The starting design is a helical minibinder of 77 residues, set against aminodeoxychorismate lyase. Everything said here about structure and binding comes from computed predictions, not from measurements.

Target sequence: MRHSQVPPVTATATNPATAPGHQRKRKGSPVRIWLDGGLRDVDDAHVSVLDHGLTVGDGVFETLKVTDGRPFALTRHIERLARSARGLGLPEPDADEVRRACTAVTEAEPVPLGRLRVTYTGGLAPLGSDRGDSKPTLVVALSEASRRPDSTAAVTVPWTRNERGALAGLKTTSYGENVLALARAHEQDASEALFANTRGRLCEGTGTNVFVVLDGELHTPPLESGCLAGITRALVAEWAGARESDLPLEVLERAEEVFLTSSLRDVQAVHRVDDRELPGAPGPVTLKAMKLFAERSAADVDP

Starting binder: GLTLDELVDEYKAAYEEWRAAREAAEDDDDDDDDELRDAYREERRAFYRVMERARAEGISAAELIERFDDFFDYLDR

The two are predicted to dock like this:
């Protein structure tokens, strides 16, 4: 356990003695949390060790970008949270409560750029996989975020997405494979790892969807590949004109441009996949997608 | 070497040649596949020269689009 220090008397000039009333804040720590129907200080926000989300990964989640206190695409994210919850067999989340929780944390601590994480678990349950008479746990956390560079590197990994799996298409908290793949990407100076599905087809990253440009045309894997129905993916595919295409993983060896989408990356170009450089990233199709997303998302925060 | 303005002008010219080659190939049966490929490759090379110079000068992709008002029109595929 990490712990203790301080009345915050050692804090810097703009946060008097702060580090204030709770454990010192770390880079990337949440600045505000909603739990059990109300706002909590970060150091006081706890869930039971018997929470089924912890013990067996029985939970679903959403991550949203927040710009100047406003969550982007909040309605779409709430709807996907509900779809994921239904797919996992959890009780329907109360959409009005989720919206109120998101509003409460974003208004309590306005940040210029933030990551808003909504987590919804099966709650207290017996040890094992039976849910019992669980009452779900809703957690909403806000942390500060930094803008990502215009481009990044990615690697491929030898592990597959199982497009025939029971959880395919659901954004569950069962993220161990993504943690493993992302760590491998970091060892190779990349920020993302890309998966094929069980048929060797290009699928998605650990937390991103992927797009490729072939002969000047924009493509992204279809949902049947096993990828998440990304909200940024859907908007970019509509606004920039992508077709869904079932492509072998090896397309990454010849694609003219590659880019990633996610809530916090928006559209991010890829300048290297494994040992292959893609010089001049972002290329023209990627740059257009970046501009369209930036303009449309600024004009309508809940499209 | 060429200035950033001159590189952008070269890109615009290469873009227009590629568009013309694509339209000619759509109207014809397959006569000019090599010309279309060459025009496409030149358009991509011209774009990369713009982006390399912009990066060397510390100009982000967003700043490049803002600085050259009609540049967005040359990103249409």
């Amino acid at each position: 356990m990490r712990h203790s220090q301080v009345p915050p008397v050692t804090a810097t000039a703009t946060n008097p003695a702060t580090a204030p009333g709770h454990q010192r804040k770390r880079k990337g720590s949440p600045v505000r949390i909603w739990l059990d129907g109300g706002l909590r200080d970060v150091d006081d926000a706890h869930v039971s060790v018997l929470d089924h989300g912890l013990t067996v990964g029985d939970g679903v989640f959403e991550t949203l970008k927040v710009t100047d206190g406003r969550p982007f695409a909040l309605t779409r994210h709430i709807e996907r949270l509900a779809r994921s919850a239904r797919g996992l067999g959890l009780p329907e989340p109360d959409a009005d409560e989720v919206r109120r929780a998101c509003t409460a944390v974003t208004e309590a601590e306005p940040v210029p750029l933030g990551r808003l994480r909504v987590t919804y678990t099966g709650g207290l349950a017996p040890l094992g996989s039976d849910r019992g008479d669980s009452k779900p746990t809703l957690v909403v956390a806000l942390s500060e975020a930094s803008r990502r560079p215009d481009s990044t590197a990615a690697v491929t990994v030898p592990w597959t997405r199982n497009e025939r799996g029971a959880l395919a298409g659901l954004k569950t908290t069962s993220y161990g494979e993504n943690v493993l793949a992302l760590a491998r990407a970091h060892e190779q100076d990349a920020s993302e790892a890309l998966f094929a599905n069980t048929r060797g087809r290009l699928c998605e990253g650990t937390g991103t969807n992927v797009f490729v440009v072939l002969d000047g045309e924009l493509h992204t894997p279809p949902l049947e590949s096993g990828c998440l129905a990304g909200i940024t993916r859907a908007l970019v595919a509509e606004w920039a004109g992508a077709r869904e295409s079932d492509l072998p993983l090896e397309v990454l060896e010849r694609a003219e441009e590659v880019f990633l989408t996610s809530s916090l990356r928006d559209v991010q170009a890829v300048h290297r996949v494994d040992d292959r450089e893609l010089p001049g990233a972002p290329g023209p199709v990627t740059l257009k997608a970046m501009k369209l997303f930036a303009e449309r998302s600024a004009a309508d925060v809940d499209p | 070497g060429l200035t950033l303005d001159e590189l952008v002008d070269e890109y615009k010219a290469a873009y227009e040649e590629w568009r013309a080659a694509r339209e000619a190939a759509e109207d014809d049966d397959d006569d000019d596949d090599d010309e279309l490929r060459d025009a496409y490759r030149e358009e991509r090379r011209a774009f990369y020269r713009v982006m390399e110079r912009a990066r060397a000068e510390g100009i982000s992709a967003a700043e490049l689009i803002e600085r050259f008002d009609d540049f967005f029109d040359y990103l249409d595929r």

The binder's helix 2 lies across target loops and a strand, with Y40 and R44 near the target's acidic E256 and E257. Helices 3 and 4 meet the target helix that carries P284, L287, K288 and K291. Below, residues numbered up to 77 belong to the binder, and higher numbers to the target. The starting design is the first running best.

## Step 1: position 76

What does D76->N do in helix 4?

Predicted affinity decreases. D76 forms a salt bridge with the target's K288, whereas the similarly sized but neutral asparagine only grazes it. The lost charge pairing is a likely cause, though several contacts elsewhere also shift.

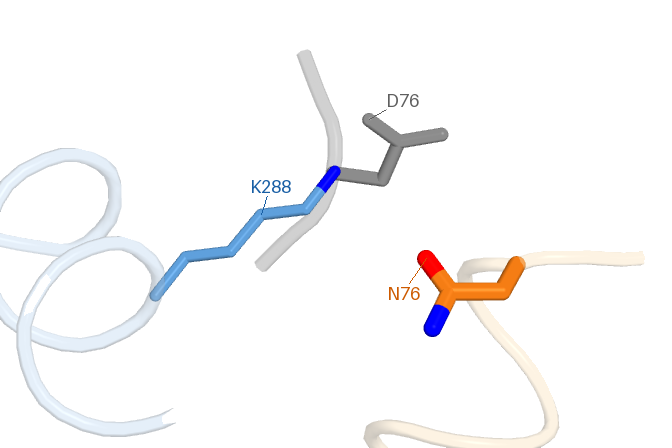
D76->N beside target K288, with the old side chain gray, the new one orange and the target blue. These views use one predicted model apiece and draw its polar contacts as dashes; the text goes by what most predictions agree on, which may be fewer bonds.

## Step 2: positions 44 and 75

How does the binder fare with R44->E + L75->M?

It is far less likely to bind, by the model, and has no reliable placement. R44 normally pairs with E256 and E257, while L75 rests against P284, L287 and K288. Glutamate facing two acids probably causes repulsion, but its effect cannot be separated from methionine's.

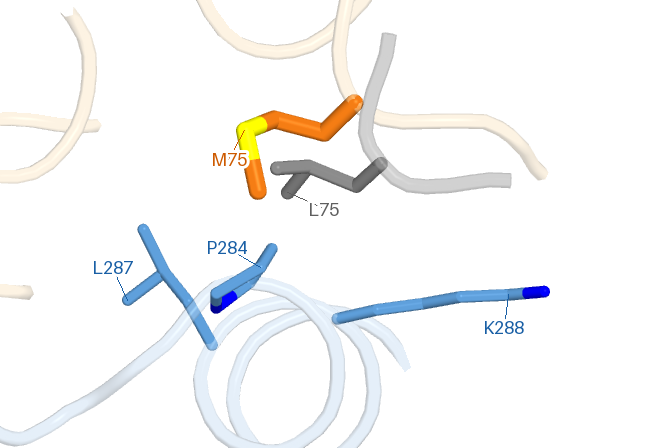
L75->M with target P284, L287 and K288.

## Step 3: position 76

What follows from D76->V?

Predicted affinity decreases. Valine lies against K288 and K291 but cannot form aspartate's salt bridge. Together with the asparagine result, this suggests that the starting design benefits from a negative charge here.

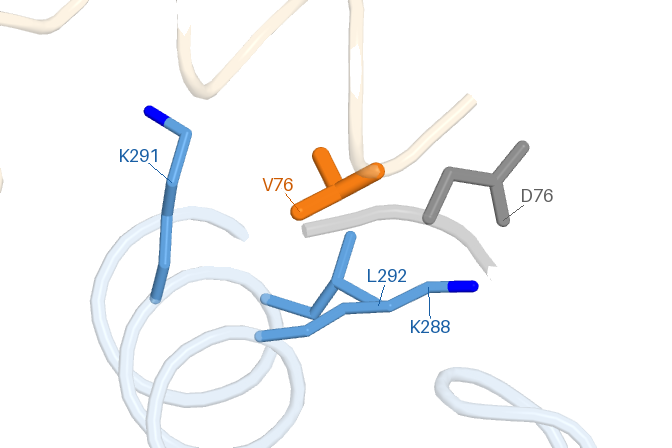
D76->V near target K288, K291 and L292.

## Step 4: position 47

How does F47->D, in helix 2, affect the design?

Predicted affinity decreases sharply. The phenylalanine ring covers the target's G283, P284 and L287, and with aspartate no dependable complex emerges. A short, charged side chain presumably fills this nonpolar patch poorly and is costly to remove from water.

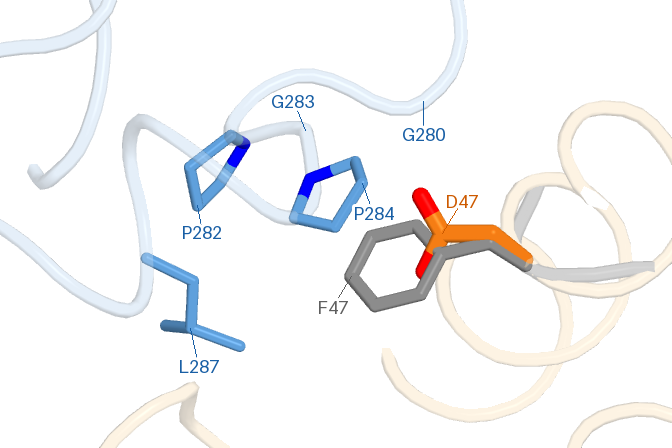
F47->D facing target G283, P284 and L287.

## Step 5: positions 65 and 72

What happens with I65->K + F72->Y?

The model finds binding far less likely and cannot settle on an arrangement. In the running best, I65 on helix 3 touches L287 and K291, and F72 on helix 4 touches K288, K291 and L292. A lysine near target lysines may be repelled, and tyrosine's hydroxyl may be awkward to bury; either could contribute.

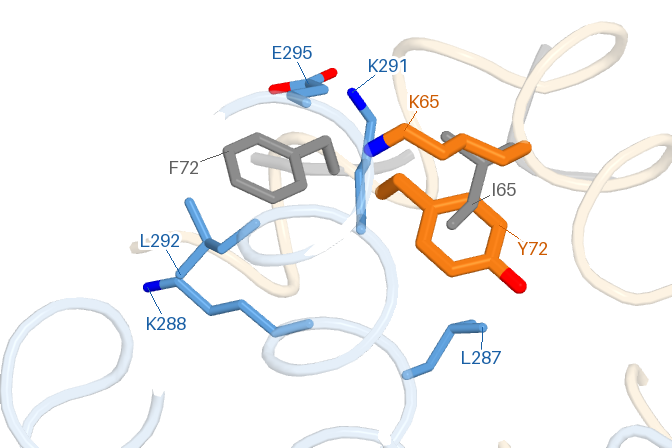
I65->K + F72->Y beside target L287, K288, K291 and L292.

## Step 6: positions 47 and 77

Where does F47->V + R77->M lead?

To a large decrease in predicted affinity. Valine keeps P284 but no longer reaches G283 or L287. At the binder's tail, methionine gives up arginine's contacts with P284 and V285. Y40 also loses its hydrogen bond to E256, while Y48 gains one to E257. Shrinking F47 is a plausible cause, though not an isolated one.

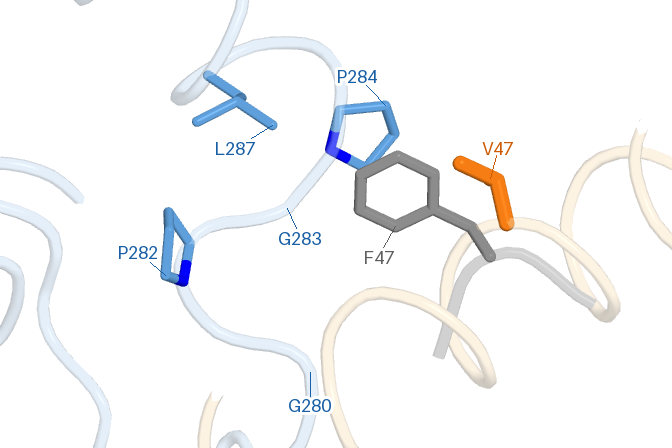
F47->V with target G283, P284 and L287.

## Step 7: positions 47 and 75

What is the effect of F47->Y + L75->E?

Binding becomes much less likely, by the model, which offers no trustworthy placement. F47 and L75 both lean on P284 and L287. Adding a hydroxyl and a carboxylate around that greasy surface may be unfavorable, but their shares are unknown.

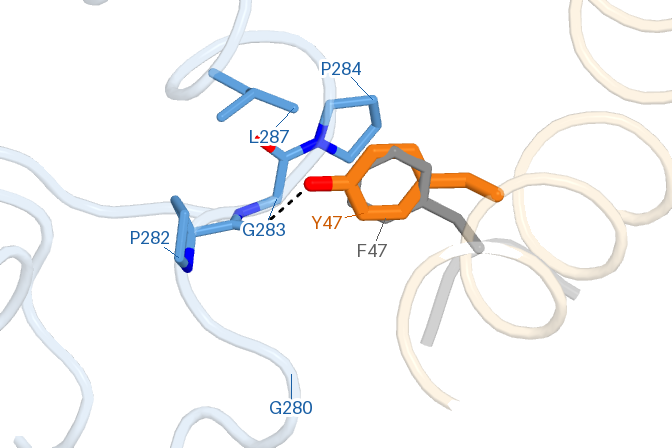
F47->Y near target G283, P284 and L287.

## Step 8: position 75

How does L75->V, in helix 4, turn out?

Predicted affinity increases greatly, and this becomes the running best. Leucine touches P284, L287 and K288; the shorter valine keeps only K288 and adds a backbone hydrogen bond to it. Helix 1 now joins the interface, with Y11 on P284 and W18 on G216. R44 trades its salt bridge with E256 for a hydrogen bond to that residue's backbone, while F72 leaves L292 and R77 leaves P284. The smaller side chain may let the whole binder seat differently. V75 is carried forward.

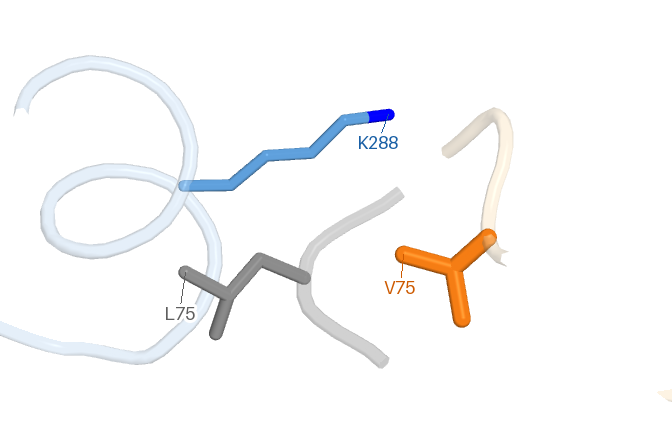
L75->V beside target K288.

## Step 9: positions 55 and 61

What comes of R55->Q + A61->R?

Predicted affinity decreases steeply, and the binder's position becomes uncertain. R55 on helix 2 only brushes G280 and A281, whereas A61 on helix 3 sits against D150 and makes a backbone hydrogen bond to it. Arginine might be too bulky there despite its complementary charge, although R55->Q could also matter.

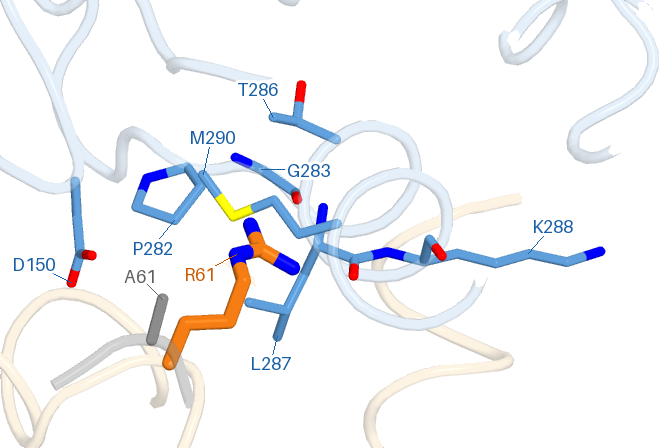
A61->R with target D150, T286, L287 and M290.

## Step 10: positions 47 and 48

How does the design respond to F47->V + Y48->L?

By the model, it is far less likely to bind, with no convincing complex. These mutations remove neighboring rings from helix 2: F47 over G283, P284 and L287, and Y48 over P279. Smaller side chains probably cover this surface poorly, even when hydrophobic.

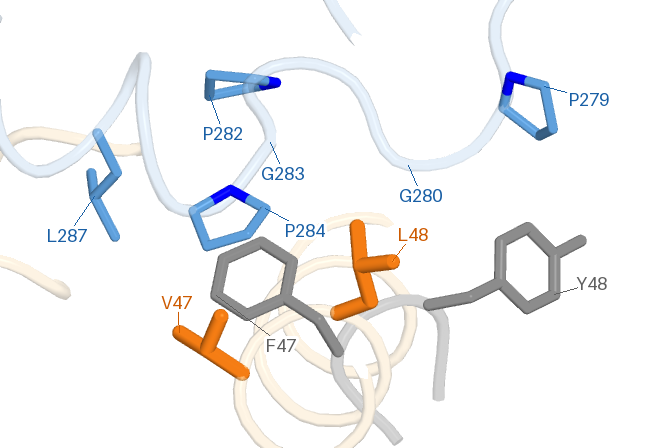
F47->V + Y48->L along target P279, G283, P284 and L287.

## Step 11: position 73

What does D73->K change in helix 4?

It brings a large decrease in predicted affinity. D73 forms a salt bridge with K291, although it also lies near the like-charged E295. Lysine holds on to neither. The binder's D69 takes over both relationships, and Y11 loses P284. The pairing with K291 appears to work better from position 73.

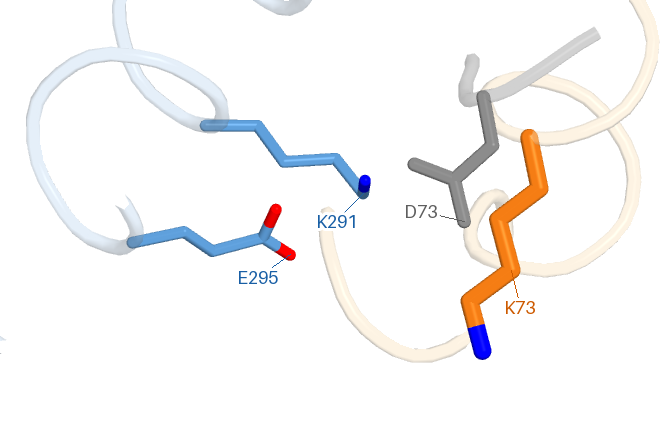
D73->K near target K291 and E295.

## Step 12: positions 72 and 77

What results from F72->I + R77->N?

Predicted affinity decreases greatly. F72 spans L287, K288 and K291, but isoleucine reaches only K288, and asparagine loses R77's faint touch on that lysine. Y11 and W18 also lose their contacts with P284 and G216. Removal of the broad ring seems the likelier cause, though neither mutation is tested alone.

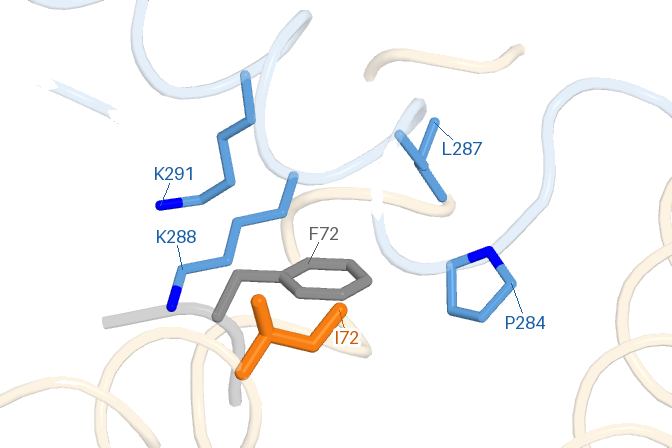
F72->I with target P284, L287, K288 and K291.

## Step 13: positions 44 and 61

How does R44->S + A61->K compare with the running best?

It is much less likely to bind, by the model, and no reliable fit appears. Serine lacks the charge for R44's salt bridge with E257 and probably the reach for E256's backbone. Lysine may crowd D150, where alanine fits closely. Either change could account for the result.

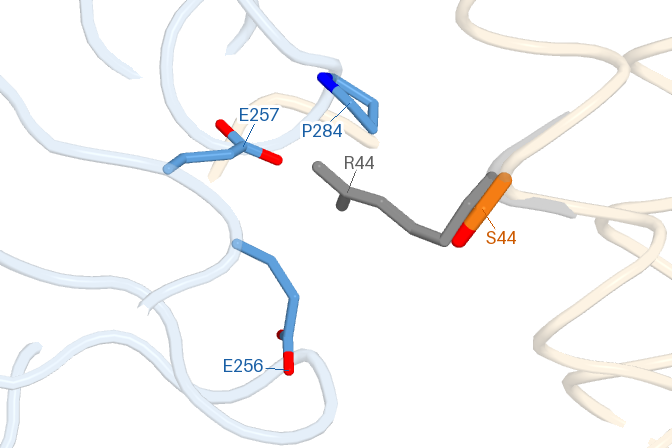
R44->S facing target E256, E257 and P284.

## Step 14: positions 40 and 51

What happens with Y40->H + M51->Q, both in helix 2?

Predicted affinity increases, and both mutations enter the running best. Histidine retains tyrosine's contact with D215 and hydrogen bond to E256, while letting go of G216. Glutamine lies against G280 and P282 as methionine does, and adds a hydrogen bond to the backbone of P282. That bond may help, but the gain belongs to the pair.

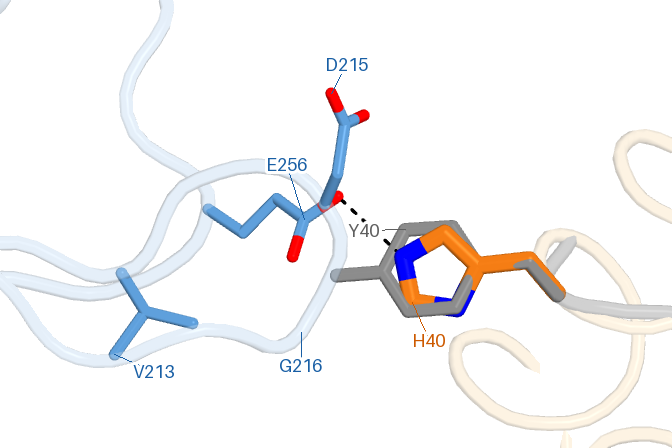
Y40->H near target D215, G216 and E256.

## Step 15: positions 57 and 76

What is the effect of E57->D + D76->N?

Predicted affinity is essentially unchanged, and neither mutation is kept. Position 57 on helix 2 has no lasting target contact with either acid. D76 now only grazes K288, while asparagine rests against it and forms a hydrogen bond. Unlike in step 1, there is no salt bridge to lose, which may explain the tolerance.

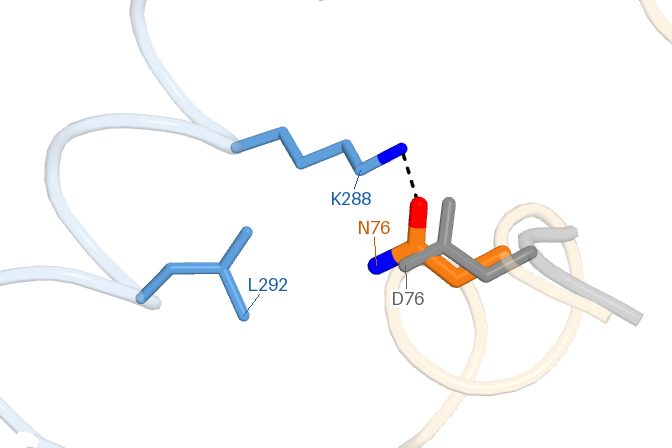
D76->N beside target K288 and L292.

## What this target wants

The overall best design carries Y40->H + M51->Q + L75->V and is far more likely to bind than the start, by the model.

Its sequence: GLTLDELVDEYKAAYEEWRAAREAAEDDDDDDDDELRDAHREERRAFYRVQERARAEGISAAELIERFDDFFDYVDR

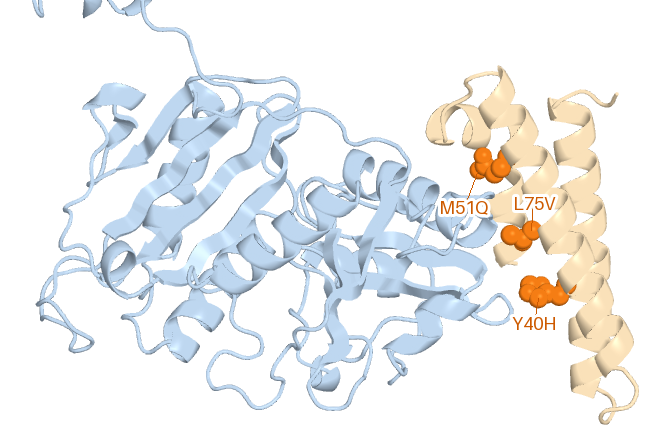
The final complex, with the target pale blue, the binder pale orange, and H40, Q51 and V75 as orange spheres.

The predictions favor a hydrophobic center over the target's P284 and L287, formed by F47 and F72 with Y11, L64, I65 and F68, and a compact valine at position 75. Around it they favor complementary charges, R44 toward E257 and D73 toward K291. At the edges, the preferred design makes hydrogen bonds through H40 and Q51, lays the rings of W18 and Y48 on target loops, and keeps a small A61 against D150.

Single mutations argue most clearly against aspartate at 47 and lysine at 73, while the value of an acid at 76 seems to depend on how the binder sits. With less certainty, the paired mutations suggest avoiding smaller replacements for F47, Y48 and F72, polar groups in the center, long side chains at 61, and loss of the positive charge at 44.